# Mutating a minibinder against the sulfur carrier protein ThiS

The target was the bacterial sulfur carrier protein ThiS.

Target sequence: MVNVLVNGEETELDNGLTVAGLVETLGLKSRRVAVELNRDVLSRERWQETTLRERDQIEIVQFVGGG

Starting binder sequence: MVEVYEETKEERGARIEKKHGEEGKRAVQLAVAIANEIVEKGIESDNMIDFGVAKFKKAVKEEGITDEDLRRDMRHLLLQLILILEEIQDEANQ

All structures and binding outcomes here were computed predictions, and none was measured experimentally.

1. Mutating the binder's glutamate 86 to tryptophan, on helix 4, decreased predicted affinity relative to the starting design, which remained the reference. Glu86 had formed a salt bridge with the target's Arg44, whereas the variant could not be placed reliably on ThiS. Losing the charge pair, adding a bulky ring, or both could account for that.

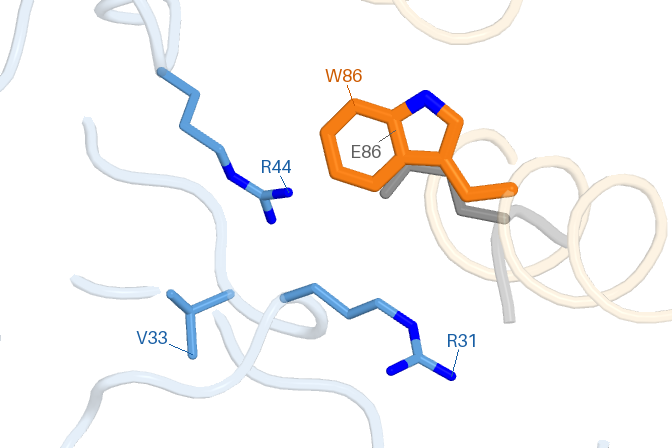
Glutamate 86 to tryptophan, with the old side chain in gray, the new one in orange, and the target's Arg31, Val33 and Arg44 in blue. In every panel, a dashed line is a polar contact in that particular model; the text goes by what most predictions agree on, which may be fewer bonds.

2. Changing glutamate 68 to tryptophan, also on helix 4, left predicted affinity about the same. Glu68 had only grazed the target's Arg39, while the indole packed against it. The added contact brought no evident benefit, and the mutation was not kept.

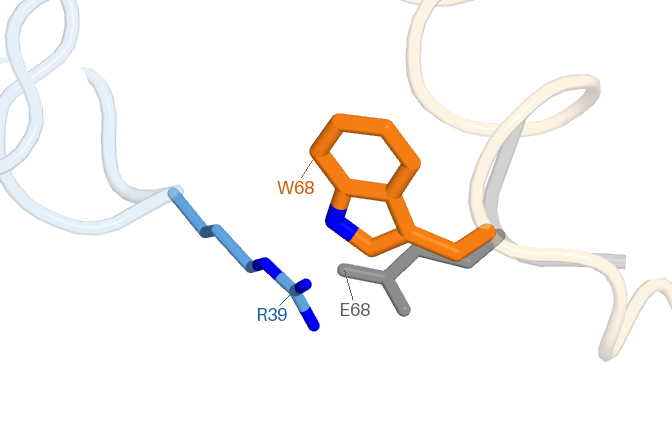
Glutamate 68 to tryptophan beside the target's Arg39.

3. On helix 1, glutamate 6 to glycine was predicted to be tolerated, with no gain to displace the reference. Glu6 had brushed the target's Gln62 and Val64, and glycine made no lasting contact, so the side chain had probably contributed little.

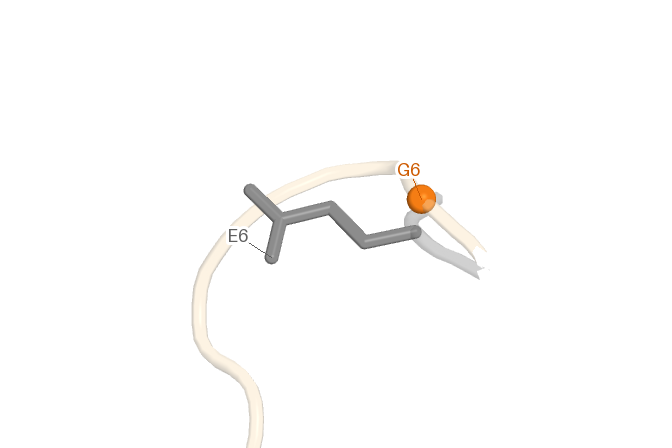
Glutamate 6 to glycine, with the old binder overlaid on the new pose and no target residue near enough to draw.

4. The modelled interaction was essentially unchanged by mutating glutamate 68 to proline. The faint contact with the target's Arg39 disappeared, and the binder's His76 gained a hydrogen bond to the target's Glu59. With both tryptophan and proline accepted, position 68 appeared permissive, and the reference kept its glutamate.

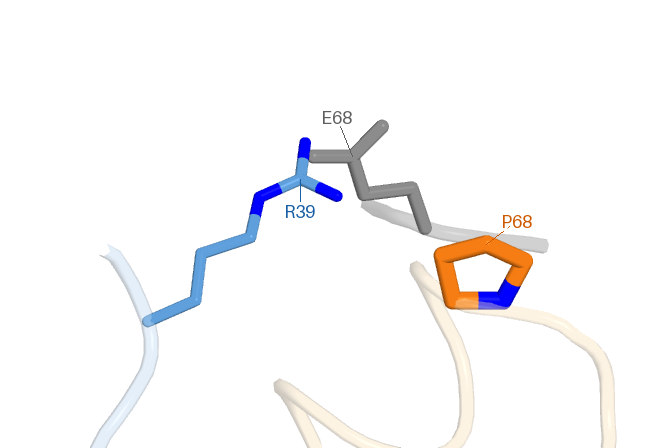
Glutamate 68 to proline near the target's Arg39.

5. A charge reversal on helix 4, arginine 75 to glutamate, made little difference to predicted affinity and was not retained. Arg75 had rested against the target's Glu36 and Val41, forming a salt bridge with the former; Glu75 instead put like charges together. The binder's Asp46 and Asp90 also lost their salt bridges to the target's Arg31, although Asp90 found one with the neighbouring Arg32. These contacts did not readily explain the neutral outcome.

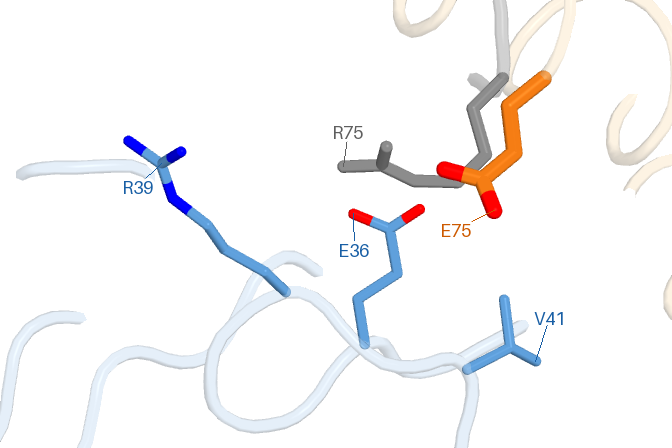
Arginine 75 to glutamate, with the target's Glu36, Arg39 and Val41.

6. Combining aspartate 46 to leucine on helix 3 with histidine 76 to leucine on helix 4 was expected to hurt, so the reference stood. Asp46 had paired with the target's Arg31, while His76 had hydrogen-bonded to the target's Glu36 and lain against its Glu59 and Val61. The variant had no well-defined binding mode. Leucine could supply neither polar interaction, but the cost could not be assigned to one site.

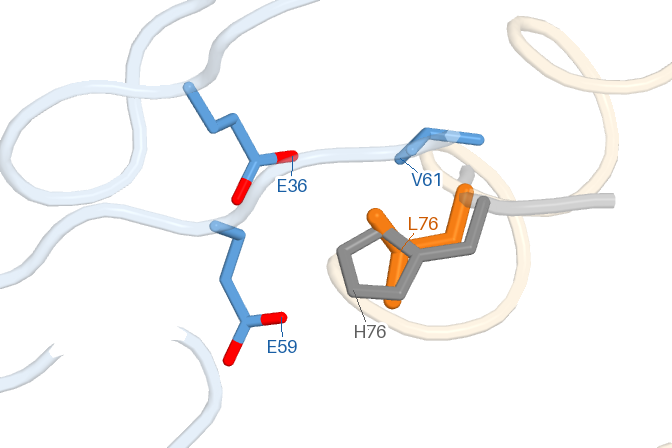
Histidine 76 to leucine, with the target's Glu36, Glu59 and Val61.

7. Predicted affinity held steady on changing serine 45 to glutamine on helix 3. Ser45 had made marginal contact with the target's Arg31, and the longer amide found no stable partner. The serine stayed.

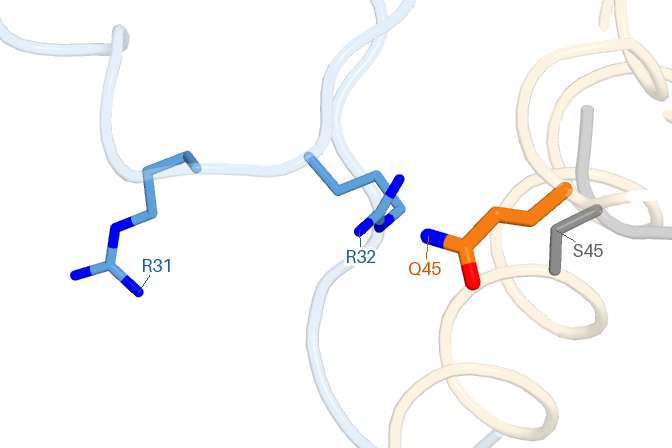
Serine 45 to glutamine near the target's Arg31 and Arg32.

8. Mutating valine 53 to alanine on helix 3 increased predicted affinity, and this variant became the reference. Both side chains packed against the target's Val41, and the binder's Arg75 now also leaned on the target's Arg39. The smaller residue may have let the helices settle more comfortably on ThiS while preserving the hydrophobic contact.

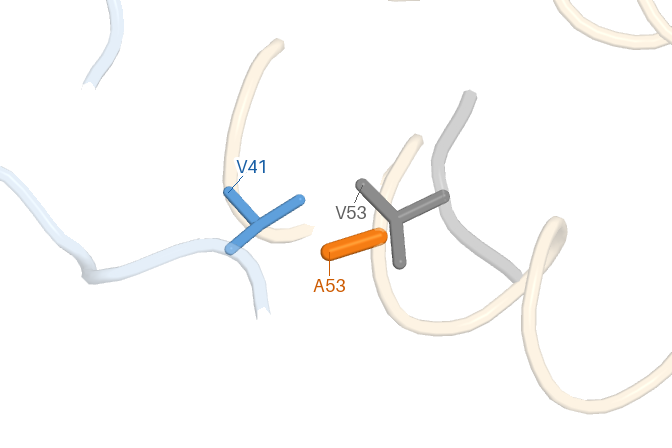
Valine 53 to alanine beside the target's Val41.

9. Two helix 1 mutations, glutamate 3 to aspartate and glutamate 6 to isoleucine, were together predicted to be neutral and were not carried forward. Asp3 gained a backbone hydrogen bond with the target's Asn7 but, like Glu3, sat near the negative charge of its Glu9. Ile6 gave up a glancing contact with the target's Val64. New packing of the binder's Val2 and Leu83 against the target's Val6 and Ala34, respectively, yielded no net advantage.

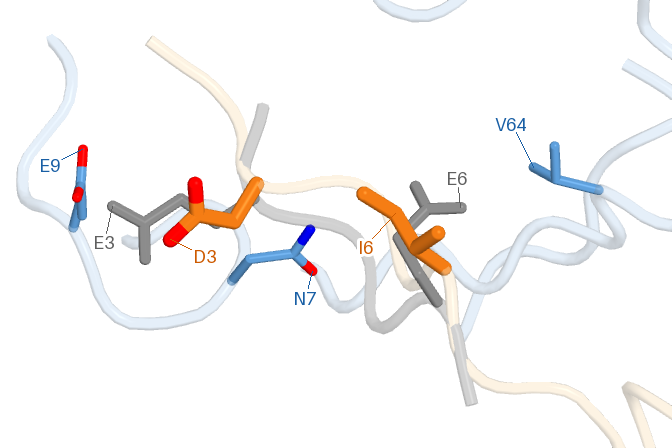
Glutamate 3 to aspartate and glutamate 6 to isoleucine, with the target's Asn7, Glu9 and Val64.

10. With isoleucine 49 to lysine on helix 3 and histidine 76 to phenylalanine, the modelled interaction became much weaker, and the pair was dropped. Ile49 had lightly touched the target's Val33, Ala34, Val41 and Arg44; His76 had hydrogen-bonded to the target's Glu36 and Glu59 and packed against its Val61. No dependable pose emerged for the variant. A charge beside a largely hydrophobic patch, or a ring unable to make those hydrogen bonds, could each have been responsible.

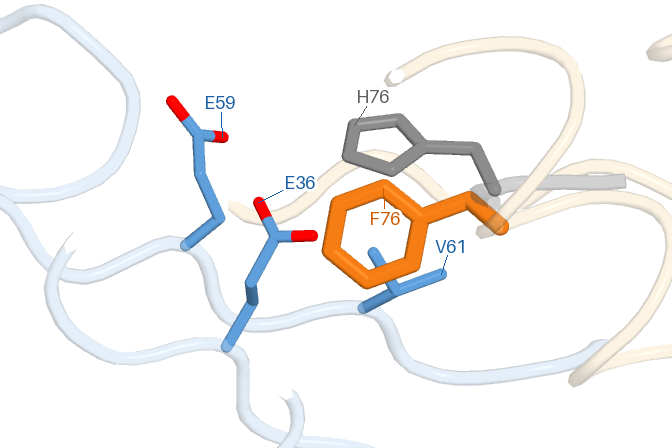
Histidine 76 to phenylalanine, with the target's Glu36, Glu59 and Val61.

11. Changing aspartate 50 to threonine on helix 3 lowered predicted affinity, leaving the reference in place. Asp50 had hydrogen-bonded to the target's Ser43 while lying near its Glu45, and threonine only skimmed both. The hydrogen bond was apparently worth more than relief from the neighbouring like charge.

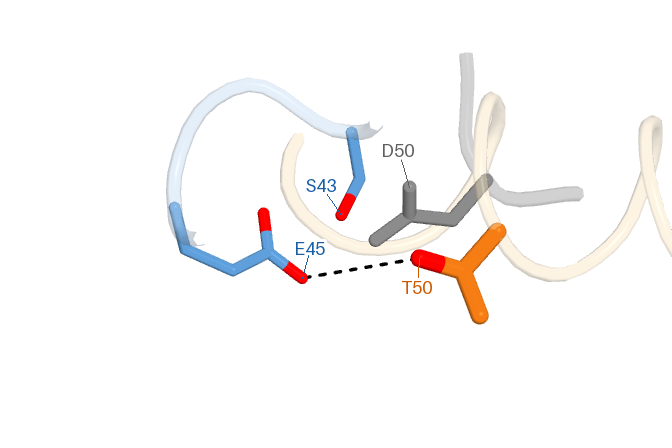
Aspartate 50 to threonine beside the target's Ser43 and Glu45.

12. Pairing aspartate 50 to tyrosine with leucine 83 to phenylalanine on helix 4 was predicted to be severely damaging, and neither was kept. In the reference, Asp50 bonded to the target's Ser43, and Leu83 nestled among the target's Arg32, Val33, Val61, Gln62 and Phe63. The variant's position on ThiS was uncertain. Phenylalanine may have overfilled that site, although losing Asp50 had already been costly by itself.

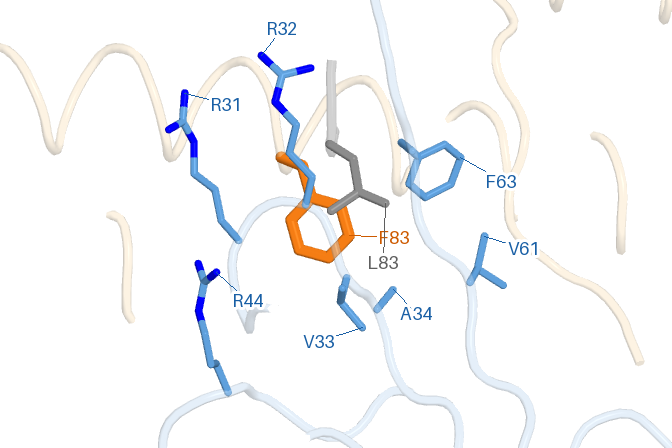
Leucine 83 to phenylalanine among the target's Arg31, Arg32, Val33, Ala34, Arg44, Val61 and Phe63.

13. Pairing valine 4 to tryptophan on helix 1 with glutamine 80 to glutamate on helix 4 strengthened the modelled interaction, and both entered the reference. Val4 had scarcely reached the target's Gln62, whereas Trp4 packed against its Phe63, as the binder's Met1 now did too. Residue 80 stayed in slight contact with the target's Val61. Elsewhere, the binder's Arg75 gained a hydrogen bond to the target's Arg39 backbone, while the binder's Val2 lost its packing with the target's Leu26, and Lys57 its salt bridge with the target's Asp40. Covering the Phe63 ring seemed the likeliest explanation, but neither mutation was tested alone.

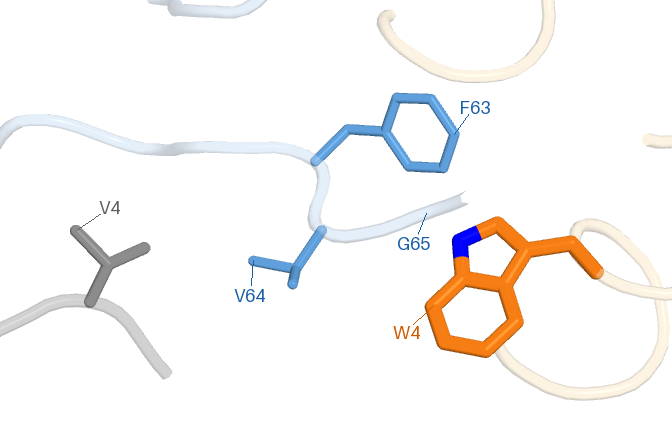
Valine 4 to tryptophan, with the old binder overlaid on the new pose, near the target's Phe63, Val64 and Gly65.

14. Aspartate 46 to serine, together with leucine 79 to lysine on helix 4, sharply decreased predicted affinity and was set aside. Asp46 had supplied a salt bridge to the target's Arg31, and Leu79 had sat against Ala34, Glu36, Val41 and Val61 on the target's strands. The variant gave no convincing complex. Burying a lysine on that mostly nonpolar surface was a plausible cause, though the missing aspartate may have contributed.

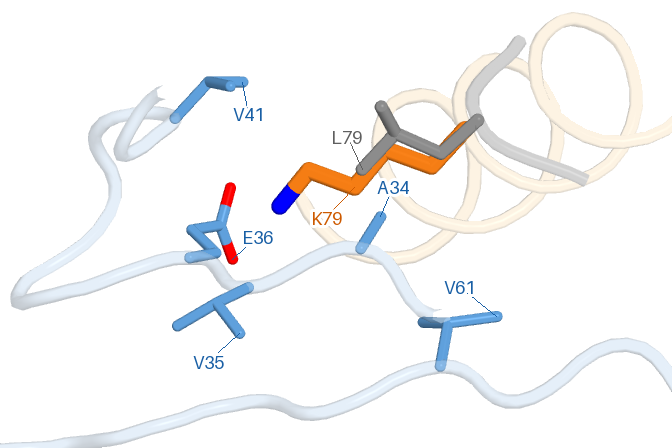
Leucine 79 to lysine among the target's Ala34, Val35, Glu36, Val41 and Val61.

15. On helix 4, histidine 76 to asparagine with glutamate 87 to glutamine was predicted to be advantageous, making this variant the reference. Both sites actually lost contacts. Asn76 gave up the hydrogen bond to the target's Glu36 and only brushed its Val61, while Gln87 traded a salt bridge with the target's Arg32 and packing against its Phe63 for a light touch on Arg32. The binder's Arg75 also let go of the target's Arg39 and Val41. In return, the binder's Ser45 hydrogen-bonded to the target's Arg31, and the binder's Lys57 and Arg71 formed salt bridges with the target's Asp40 and Glu36, respectively. The benefit may have come from this wider rearrangement, with neither mutation's share isolated.

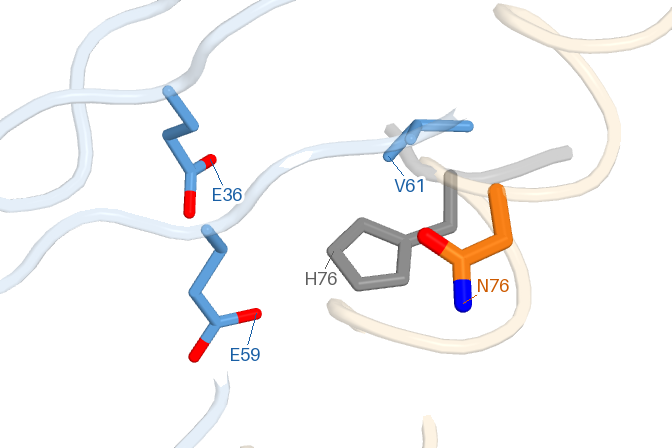
Histidine 76 to asparagine, with the target's Glu36, Glu59 and Val61.

16. A variant combining aspartate 50 to tyrosine and glutamate 86 to aspartate was expected to hurt greatly, and the reference was retained. Asp50 had hydrogen-bonded to the target's Ser43 and Glu86 had paired with its Arg44, but the variant could not be docked with any certainty. Asp86 kept the charge yet may have lacked the reach; equally, the tyrosine could have done the damage.

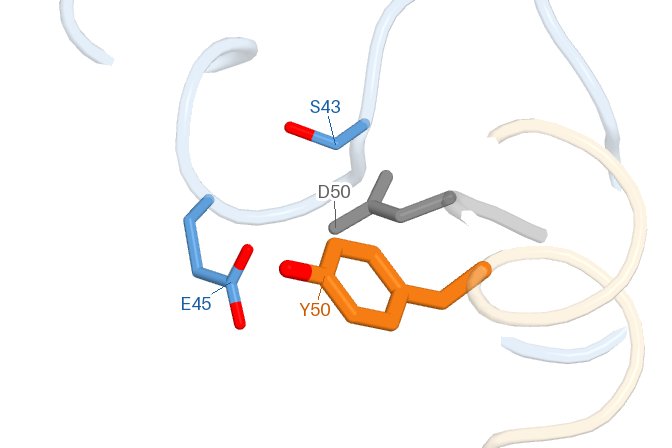
Aspartate 50 to tyrosine beside the target's Ser43 and Glu45.

17. Mutating asparagine 76 to serine made the modelled interaction far weaker, so asparagine stayed. Asn76 had only grazed the target's Val61, and serine was similarly tenuous against Val61 and Glu36, so local contacts did not explain the size of the loss. Further away, salt bridges from the binder's Arg71 and Arg75 to the target's Glu36 and Glu59, respectively, disappeared. Arg75 shifted back onto the target's Arg39 and Val41, and the binder's Leu79 packed against Glu36. Residue 76 may therefore have acted by influencing how the nearby arginines met the target's acids.

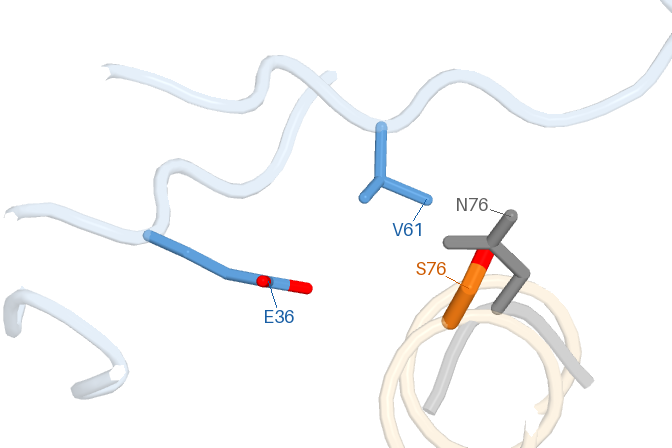
Asparagine 76 to serine near the target's Glu36 and Val61.

The best design was variant 15, which carried valine 4 to tryptophan, valine 53 to alanine, histidine 76 to asparagine, glutamine 80 to glutamate and glutamate 87 to glutamine. Its predicted affinity was far above that of the starting design, and its interface was modelled with confidence.

Final binder sequence: MVEWYEETKEERGARIEKKHGEEGKRAVQLAVAIANEIVEKGIESDNMIDFGAAKFKKAVKEEGITDEDLRRDMRNLLLELILILEQIQDEANQ

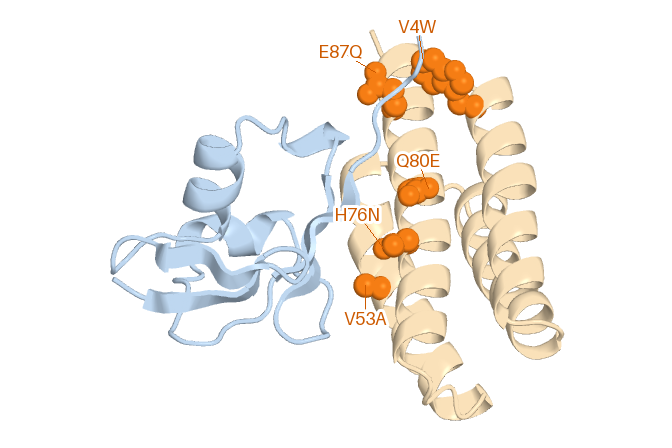
The whole final complex, with ThiS in pale blue, the binder in pale orange, and side chains that differ from the start as orange spheres.

Against ThiS, the predictions favored a hydrophobic centre with matched charges around it. The binder's Leu79 and Leu83 covered the target's strands around Val33, Ala34 and Val61, and a small alanine at binder position 53 suited the target's Val41. The binder's Met1, Trp4 and Ile84 added nonpolar cover for the target's Phe63.

Around that centre, the favored design offered acids at positions 46 and 90 to the target's Arg31, glutamate at 86 to its Arg44, and aspartate at 50 to its Ser43. The binder's Lys57 and its arginines at 71, 72 and 75 met the target's Asp40, Glu36 and Glu59, although Arg75 had been dispensable in the starting design. Position 76 did best as asparagine, in the company of Gln87, while positions 6, 45 and 68 tolerated the changes tried in earlier references.

The predictions argued against serine at 76, threonine at 50 and tryptophan at 86. Less certainly, because these came only in paired mutations, they also disfavored lysine at 49 or 79, phenylalanine at 83, hydrophobic residues at 76, tyrosine at 50, a shorter acid at 86, and removal of the acid at 46.